The starting design is a 116-residue nanobody modelled against a putative Se/S carrier protein-like domain-containing protein from Romboutsia lituseburensis, or possibly one domain of it. Every structure and binding outcome here comes from computation, with no experiment behind it.

Target sequence: MNEMYIVSFNSTHHAIRSDKLFGEKNITCTTLPTPREITASCGISVRFLEKDIEIVKEILSSNNIEYKGIYNIKKLADGKKEVSQIG

Starting nanobody: QVQLVESGGGLVQPRGSLRLSCAASGFTITSALVSWYRQAPGKEREMVSTIGVAYGETNYSDSVKGRFTISRDNAKNTVYLHMNSLKPEDTAVYYCNAYTRAVNPWGQGTQVTVSS

Predicted starting complex, target first:
Amino acid sequence: MNEMYIVSFNSTHHAIRSDKLFGEKNITCTTLPTPREITASCGISVRFLEKDIEIVKEILSSNNIEYKGIYNIKKLADGKKEVSQIG
Amino acid sequence: QVQLVESGGGLVQPRGSLRLSCAASGFTITSALVSWYRQAPGKEREMVSTIGVAYGETNYSDSVKGRFTISRDNAKNTVYLHMNSLKPEDTAVYYCNAYTRAVNPWGQGTQVTVSS
Repeated sequence: MNEMYIVSFNSTHHAIRSDKLFGEKNITCTTLPTPREITASCGISVRFLEKDIEIVKEILSSNNIEYKGIYNIKKLADGKKEVSQIG
Repeated sequence: QVQLVESGGGLVQPRGSLRLSCAASGFTITSALVSWYRQAPGKEREMVSTIGVAYGETNYSDSVKGRFTISRDNAKNTVYLHMNSLKPEDTAVYYCNAYTRAVNPWGQGTQVTVSS
């Protein structure tokens, strides 16, 4: 079962700033297009590991980075995707 | 030398098709998040489509979804924008942008004009 954690942004600037900050803090992450399950519009998100959820939240908050939301996306056995907002 | 060069723009009739190319040099295109933007006269530059690093995930703006397709040819180090069902509203300069933590280059742009 495939599972990922992302933070999504309404601004490319904030997405890029976040990716660089996460890298400076040695958080394993990568940029990707915001998944369709979260929004129909074009945008950029950052994927990170489950173990880093709390650190990611702390970095976003302490740096006043505006974001759309933090999500968990799971591919279920029947091929459907389950989206949960966790921040 | 890190560079992106767009090509493939031109004059096309409504409902026509074009394929834009964004050729990368000085870095590997698969290591970058690559986006197409466009800027129409008197308007702000807007993101049209993006293709991701790892699995080539894609997204599109509502204005082009179902008509445009972004793709990548790793052997040619090139990203494409396949534009179908073109409308006069698609008239713009199209730019590609690549983002890695090391480089964030922009192309010079390619003009697309959809006439009536």

Residues are numbered sequentially along each chain, without an antibody numbering scheme. The nanobody's CDR3 lies against a target helix, where binder Tyr99 packs on Ile16, Asp19, Lys20 and neighboring strand residue Thr31. Tyr99 also hydrogen-bonds to target Asp19, and binder Arg101 forms a salt bridge with it.

In CDR1, Leu33 rests on target Thr31, Leu32 and Ile44. In CDR2, Thr50 and Glu57 meet target Pro33, while Asn59 hydrogen-bonds to the backbone of target Thr34 and Ser41. Framework Met47 covers target Cys42 and Ile44, and framework Lys65 reaches the backbone of target Ala40.

Each trial mutates the template, meaning the best design so far.

## Trial 1

What is the verdict on V53I with R101M?

Result: Highly detrimental to predicted binding. The variant has no reliable pose. In the template, binder Val53 only grazes target Thr30 and Thr31, whereas Arg101 pairs with target Asp19. Methionine cannot form that salt bridge, a plausible cause, though V53I may contribute.

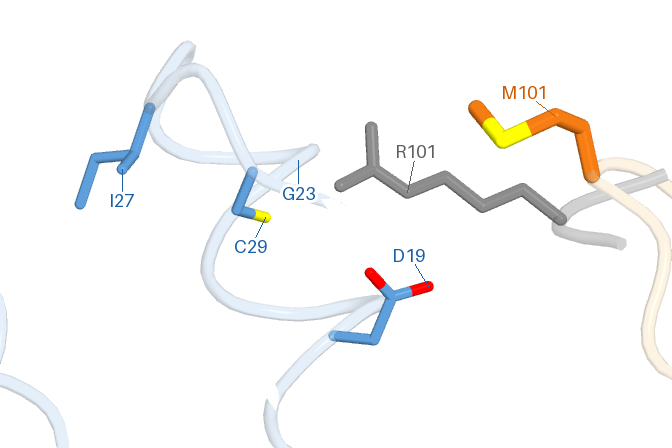
R101M laid onto the template's pose near target Asp19 and Cys29, with the old side chain gray, the new one orange and target residues blue. Only one of the repeated predictions is pictured each time, with dashes for its possible hydrogen bonds; the text goes by what most predictions agree on, which may be fewer bonds.

## Trial 2

Is it true that G52L and R101K would leave binding unaffected?

Result: No, predicted binding drops. Binder Lys101 keeps the salt bridge to target Asp19 but loses arginine's packing and backbone hydrogen bond there. In CDR2, Leu52 packs on target Leu32, where glycine only brushed Pro33. Binder Leu33 trades target Thr31 for Pro33, so the added bulk may disturb the fit.

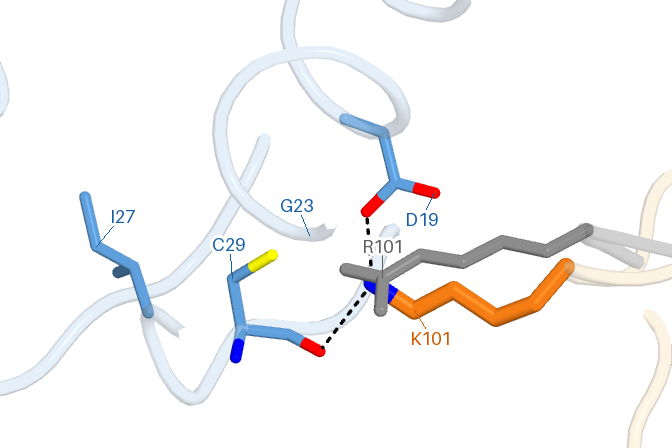
R101K beside target Asp19, Gly23 and Cys29.

## Trial 3

Would Y55W and Y99W make the nanobody bind any differently from the template?

Result: Yes, far more weakly in the prediction. No convincing pose emerges. Binder Tyr55 has only marginal contact with target Arg47, but Tyr99 sits snugly against the helix. Tryptophan is larger and lacks the hydroxyl that can bond to target Asp19, which makes Y99W the likelier culprit.

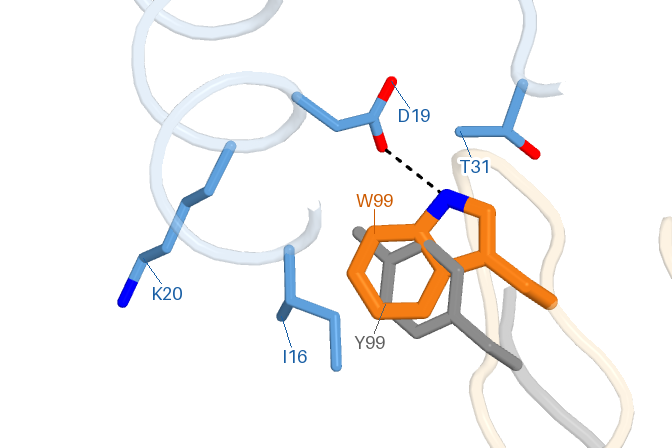
Y99W among target Ile16, Asp19, Lys20 and Thr31.

## Trial 4

Suppose A54E and T58W were present. Would the nanobody become a poorer binder?

Result: No, it is predicted to be a better one. Both CDR2 mutations enter the template. Binder position 54 makes no lasting target contact before or after, and Trp58 skims target Pro33 just as threonine did. The contacts do not explain the gain.

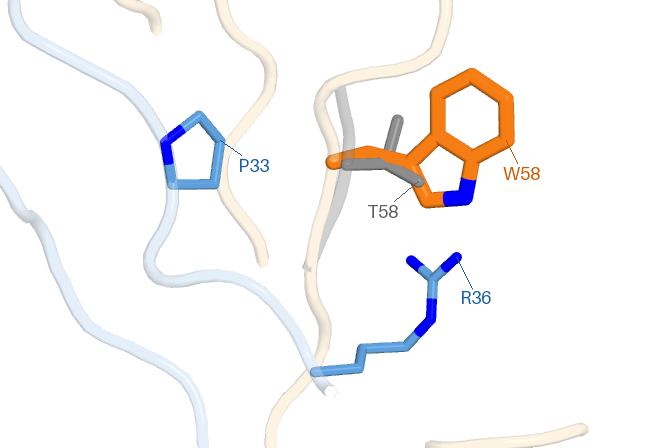
T58W near target Pro33 and Arg36.

## Trial 5

How do V34F and G52L fare?

Result: They are detrimental to modelled binding. Binder position 34, in CDR1, stays clear of the target. Leu52 again reaches target Leu32, and binder Leu33 again swaps Thr31 for Pro33. Binder Trp58 gains target Arg36, but Glu57 loses target Leu32 and Pro33. With G52L in two losing variants, leucine here appears to displace useful contacts.

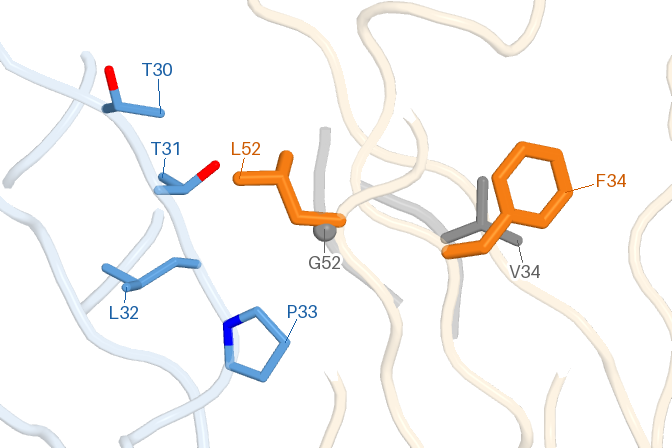
G52L and V34F with the target strand from Thr30 to Pro33.

## Trial 6

Would binding be unaffected by V53I, Y99R and R101E?

Result: No, predicted binding falls steeply. The model cannot place this variant with confidence. Binder Val53 is peripheral, but the CDR3 mutations remove both the aromatic ring on the helix and the existing salt bridge. Glu101 would also bring a negative charge toward target Asp19, probably repelling it.

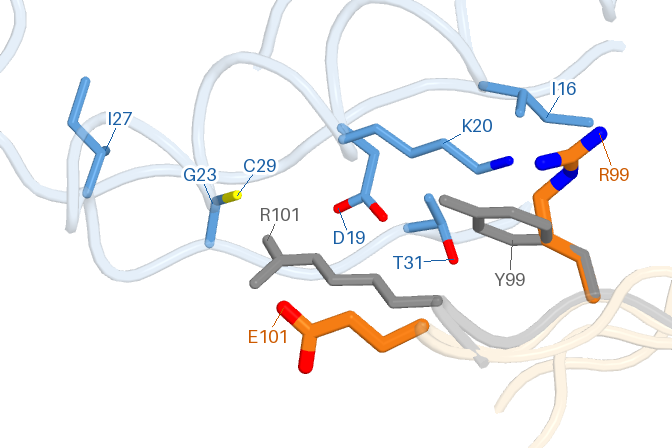
Y99R and R101E laid onto the template's pose near target Ile16, Asp19 and Lys20.

## Trial 7

Would V53T, T100N and R101K change how strongly the nanobody binds?

Result: Yes, it is predicted to bind more strongly. All three are carried forward. Binder Lys101 retains packing and the salt bridge at target Asp19, and its backbone hydrogen bond goes to target Cys29 instead of Asp19. Neither Thr53 nor Asn100 touches the target steadily, while binder Trp58 gains packing on target Arg36.

R101K also appears in trial 2's losing pair. Lysine therefore seems workable here, but cannot take sole credit.

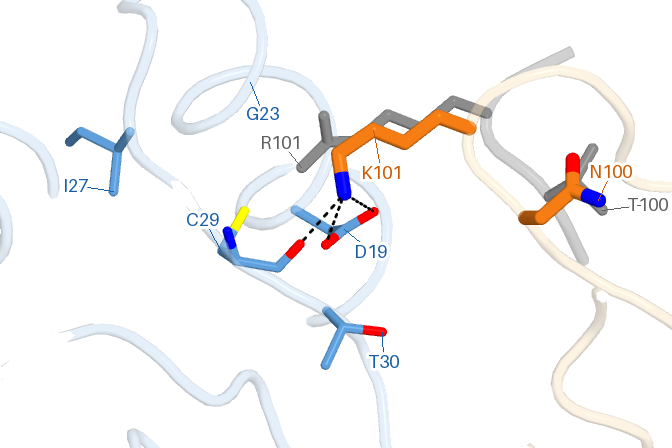
R101K and T100N near target Asp19, Cys29 and Thr30.

## Trial 8

Suppose W58Y, Y99I and N104D were present. Would binding suffer?

Result: Yes, severely, according to the prediction. Binder Tyr58 preserves tryptophan's contacts with target Arg36, and Asp104 in CDR3 adds a salt bridge to target Lys20. Ile99, however, packs only on target Thr12 and Ile16, giving up Asp19, Lys20 and Thr31. The new charge pair apparently cannot make up for the missing tyrosine.

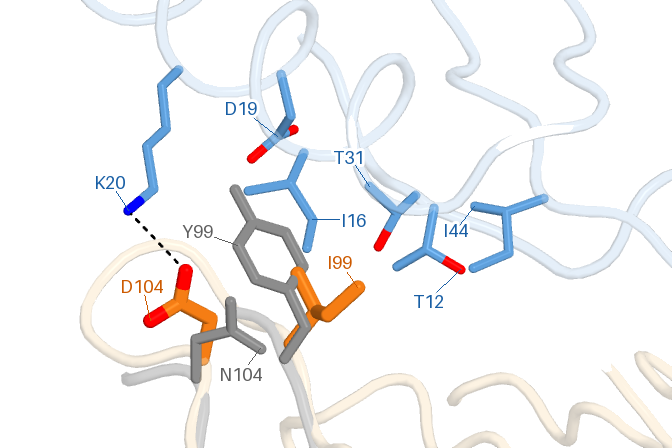
Y99I and N104D near target Thr12, Ile16, Asp19 and Lys20.

## Trial 9

What is the verdict on T50R with Y55R?

Result: Highly detrimental in the model. No dependable pose is found. In the template, binder Thr50 packs on target Pro33, and Tyr55 has no steady contact. Both become long, positive side chains in CDR2, and without a pose it is unclear which causes the trouble.

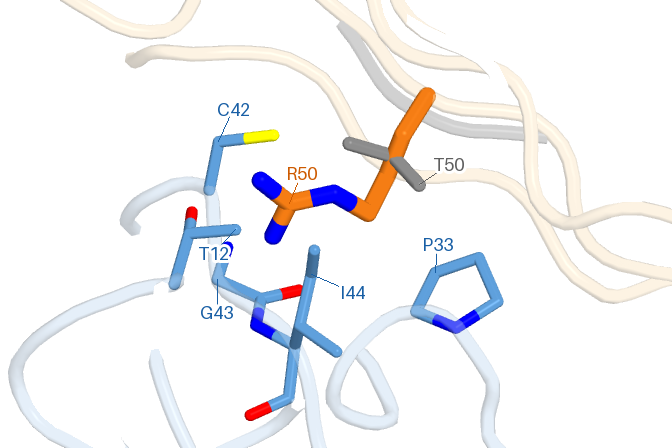
T50R laid onto the template's pose near target Pro33, Cys42 and Ile44.

## Trial 10

Is it true that G52S and N59K would leave binding as it is?

Result: No, computed binding drops sharply. Binder Ser52 packs on target Pro33. Lys59 keeps asparagine's contacts and extends to target Thr39 and Ala40, while binder Thr50 gains target Ile44. Yet binder Glu57 leaves target Leu32, and Trp58 loses both its packing and its backbone hydrogen bond with target Arg36. The larger side chains may push this part of CDR2 out of position.

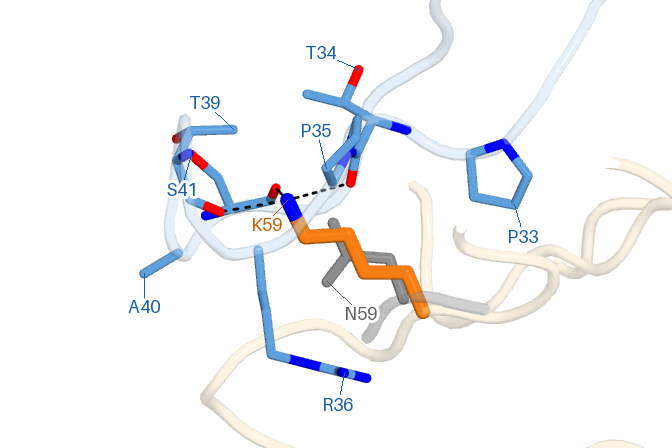
N59K beside target Thr34, Thr39, Ala40 and Ser41.

## Trial 11

Would T50L and Y99K alter binding relative to the template?

Result: Yes, it is expected to be much weaker. Binder Leu50 extends from target Pro33 to Cys42 and Ile44, though binder Leu33 loses Ile44 and framework Tyr37 loses a hydrogen bond to target Thr12. Lys99 forms a salt bridge with target Asp19 but packs only on Ile16. Charge seems a poor substitute for tyrosine's broad ring.

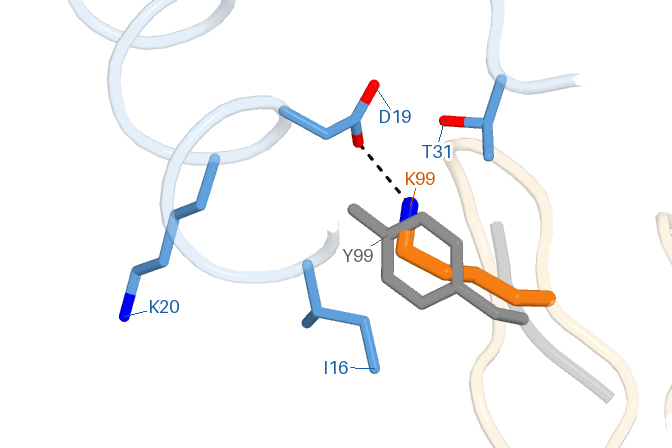
Y99K among target Ile16, Asp19, Lys20 and Thr31.

## Trial 12

With L33W and T50M, would the nanobody be a poorer binder?

Result: Yes, a far poorer one by prediction. Binder Trp33 adds a hydrogen bond to target Thr31 but loses Leu32, while Met50 spreads from target Pro33 over Cys42, Gly43 and Ile44. In CDR3, Tyr99 loses target Lys20 and Lys101 loses target Cys29. Two bulkier residues meeting at target Ile44 may shift the nanobody enough to loosen CDR3.

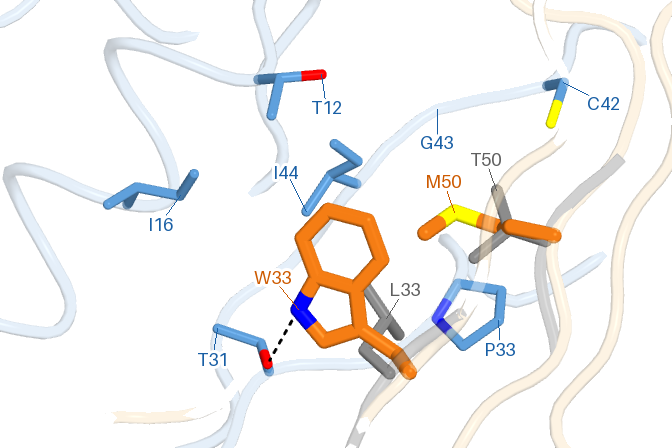
L33W and T50M around target Thr31, Pro33, Cys42 and Ile44.

## Trial 13

What is the call on T50N with I51F?

Result: Neutral for predicted binding. The template stays. Binder Asn50 keeps target Pro33, adds Cys42 and hydrogen-bonds to the backbone of Gly43. Phe51, like isoleucine, scarcely meets Pro33. Position 50 evidently accepts a different polar residue, although the extra contacts bring this pair no clear gain.

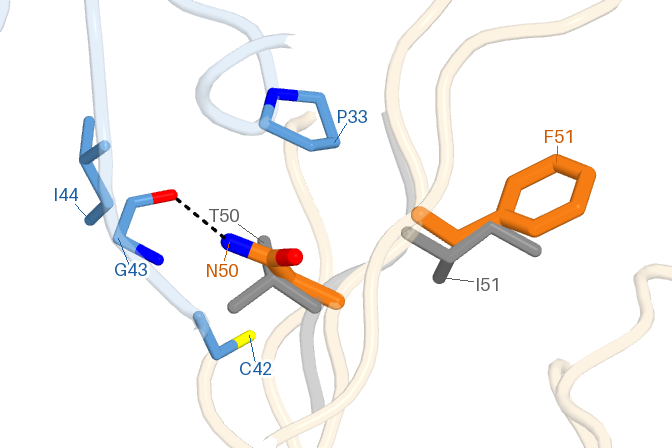
T50N and I51F near target Pro33, Cys42 and Gly43.

## Trial 14

Would W58M and Y99R leave binding untouched?

Result: No, modelled binding plunges. The pose becomes unreliable. The mutations remove two aromatic side chains, binder Trp58 from target Arg36 and Tyr99 from the helix. Arginine could in principle pair with target Asp19, but as in trial 6, a variant carrying it at position 99 fares badly.

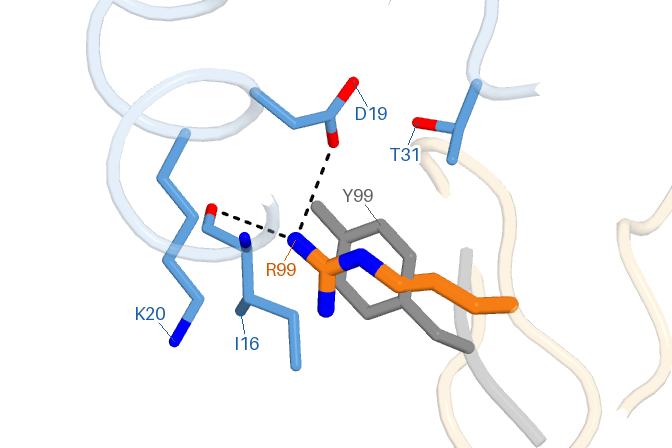
Y99R with target Ile16, Asp19, Lys20 and Thr31.

## Trial 15

Would the nanobody bind any differently with N59R and Y99F?

Result: Yes, far more weakly, the model predicts. Binder Arg59 adds backbone hydrogen bonds to target Pro35, Thr39 and Ala40, but brings its positive charge close to target Arg36, on which binder Trp58 no longer packs. Phe99 keeps a ring but loses the hydrogen bond to target Asp19 and the packing on Lys20. Binder Lys101 also loses target Cys29. Repulsion and the missing hydroxyl could both contribute.

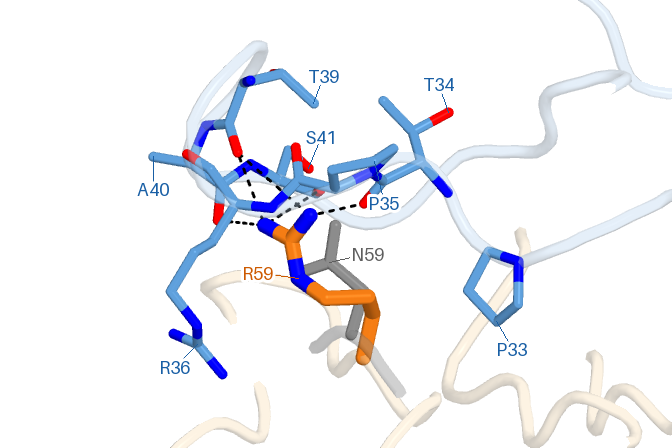
N59R beside target Thr34, Pro35, Arg36 and Ser41.

## Trial 16

Suppose T30S and T50R were present. Would binding be poorer?

Result: No, it is predicted to improve. Both mutations are kept. Binder position 30, in CDR1, has no steady contact either way. Arg50 retains target Pro33, adds Cys42 and Ile44, and hydrogen-bonds to the Cys42 backbone. Binder Lys101 gains target Gly23, while Met47 gives up target Gly43 and Ile44, and Tyr37 its bond to target Thr12.

Arginine's long stem and polar tip plausibly suit this mix of nonpolar surface and exposed backbone. Its different fate in trial 9 points toward Y55R, or that pairing, as the problem there.

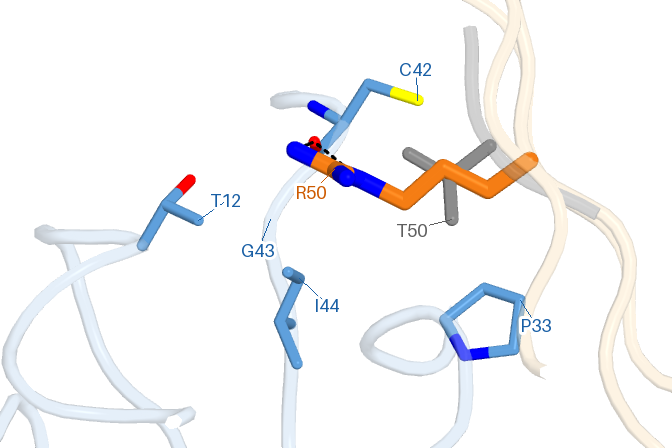
T50R against target Pro33, Cys42, Gly43 and Ile44.

## The best design

Trial 16 gives the best design overall, with a confidently modelled interface and far better predicted binding than the start. It carries T30S, T50R, V53T, A54E, T58W, T100N and R101K.

Final nanobody: QVQLVESGGGLVQPRGSLRLSCAASGFTISSALVSWYRQAPGKEREMVSRIGTEYGEWNYSDSVKGRFTISRDNAKNTVYLHMNSLKPEDTAVYYCNAYNKAVNPWGQGTQVTVSS

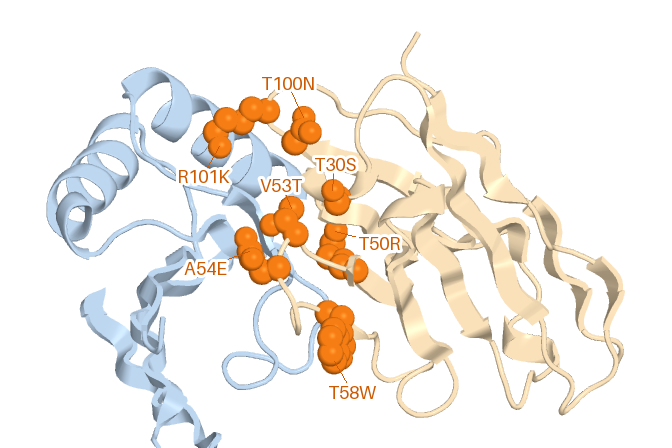
The final complex, with the target pale blue, the binder pale orange and side chains that differ from the start as orange spheres.

## What this target wants

At the target helix, the predictions favor binder Tyr99, packing on Ile16 and Lys20 and hydrogen-bonding to Asp19. Every replacement fares far worse, though always alongside other mutations. They also favor lysine or arginine at binder position 101 to pair with target Asp19.

Across the target's strands and loop, they favor binder Leu33 on Thr31 through Pro33 and Ile44, and Arg50 for both packing and backbone bonding at Cys42. A compact Asn59 bonds to the target's Thr34 backbone, Met47 covers target Cys42, and Glu57 forms a salt bridge with target Arg47 in the final model.

The predictions argue against added bulk at binder positions 33 and 52, long positive residues at 59, and loss of the positive charge at 101. Replacing Tyr55 also looks risky, since both variants that do so lose their pose. Extra contacts are a poor guide by themselves, because several variants gain them while loosening the interface elsewhere.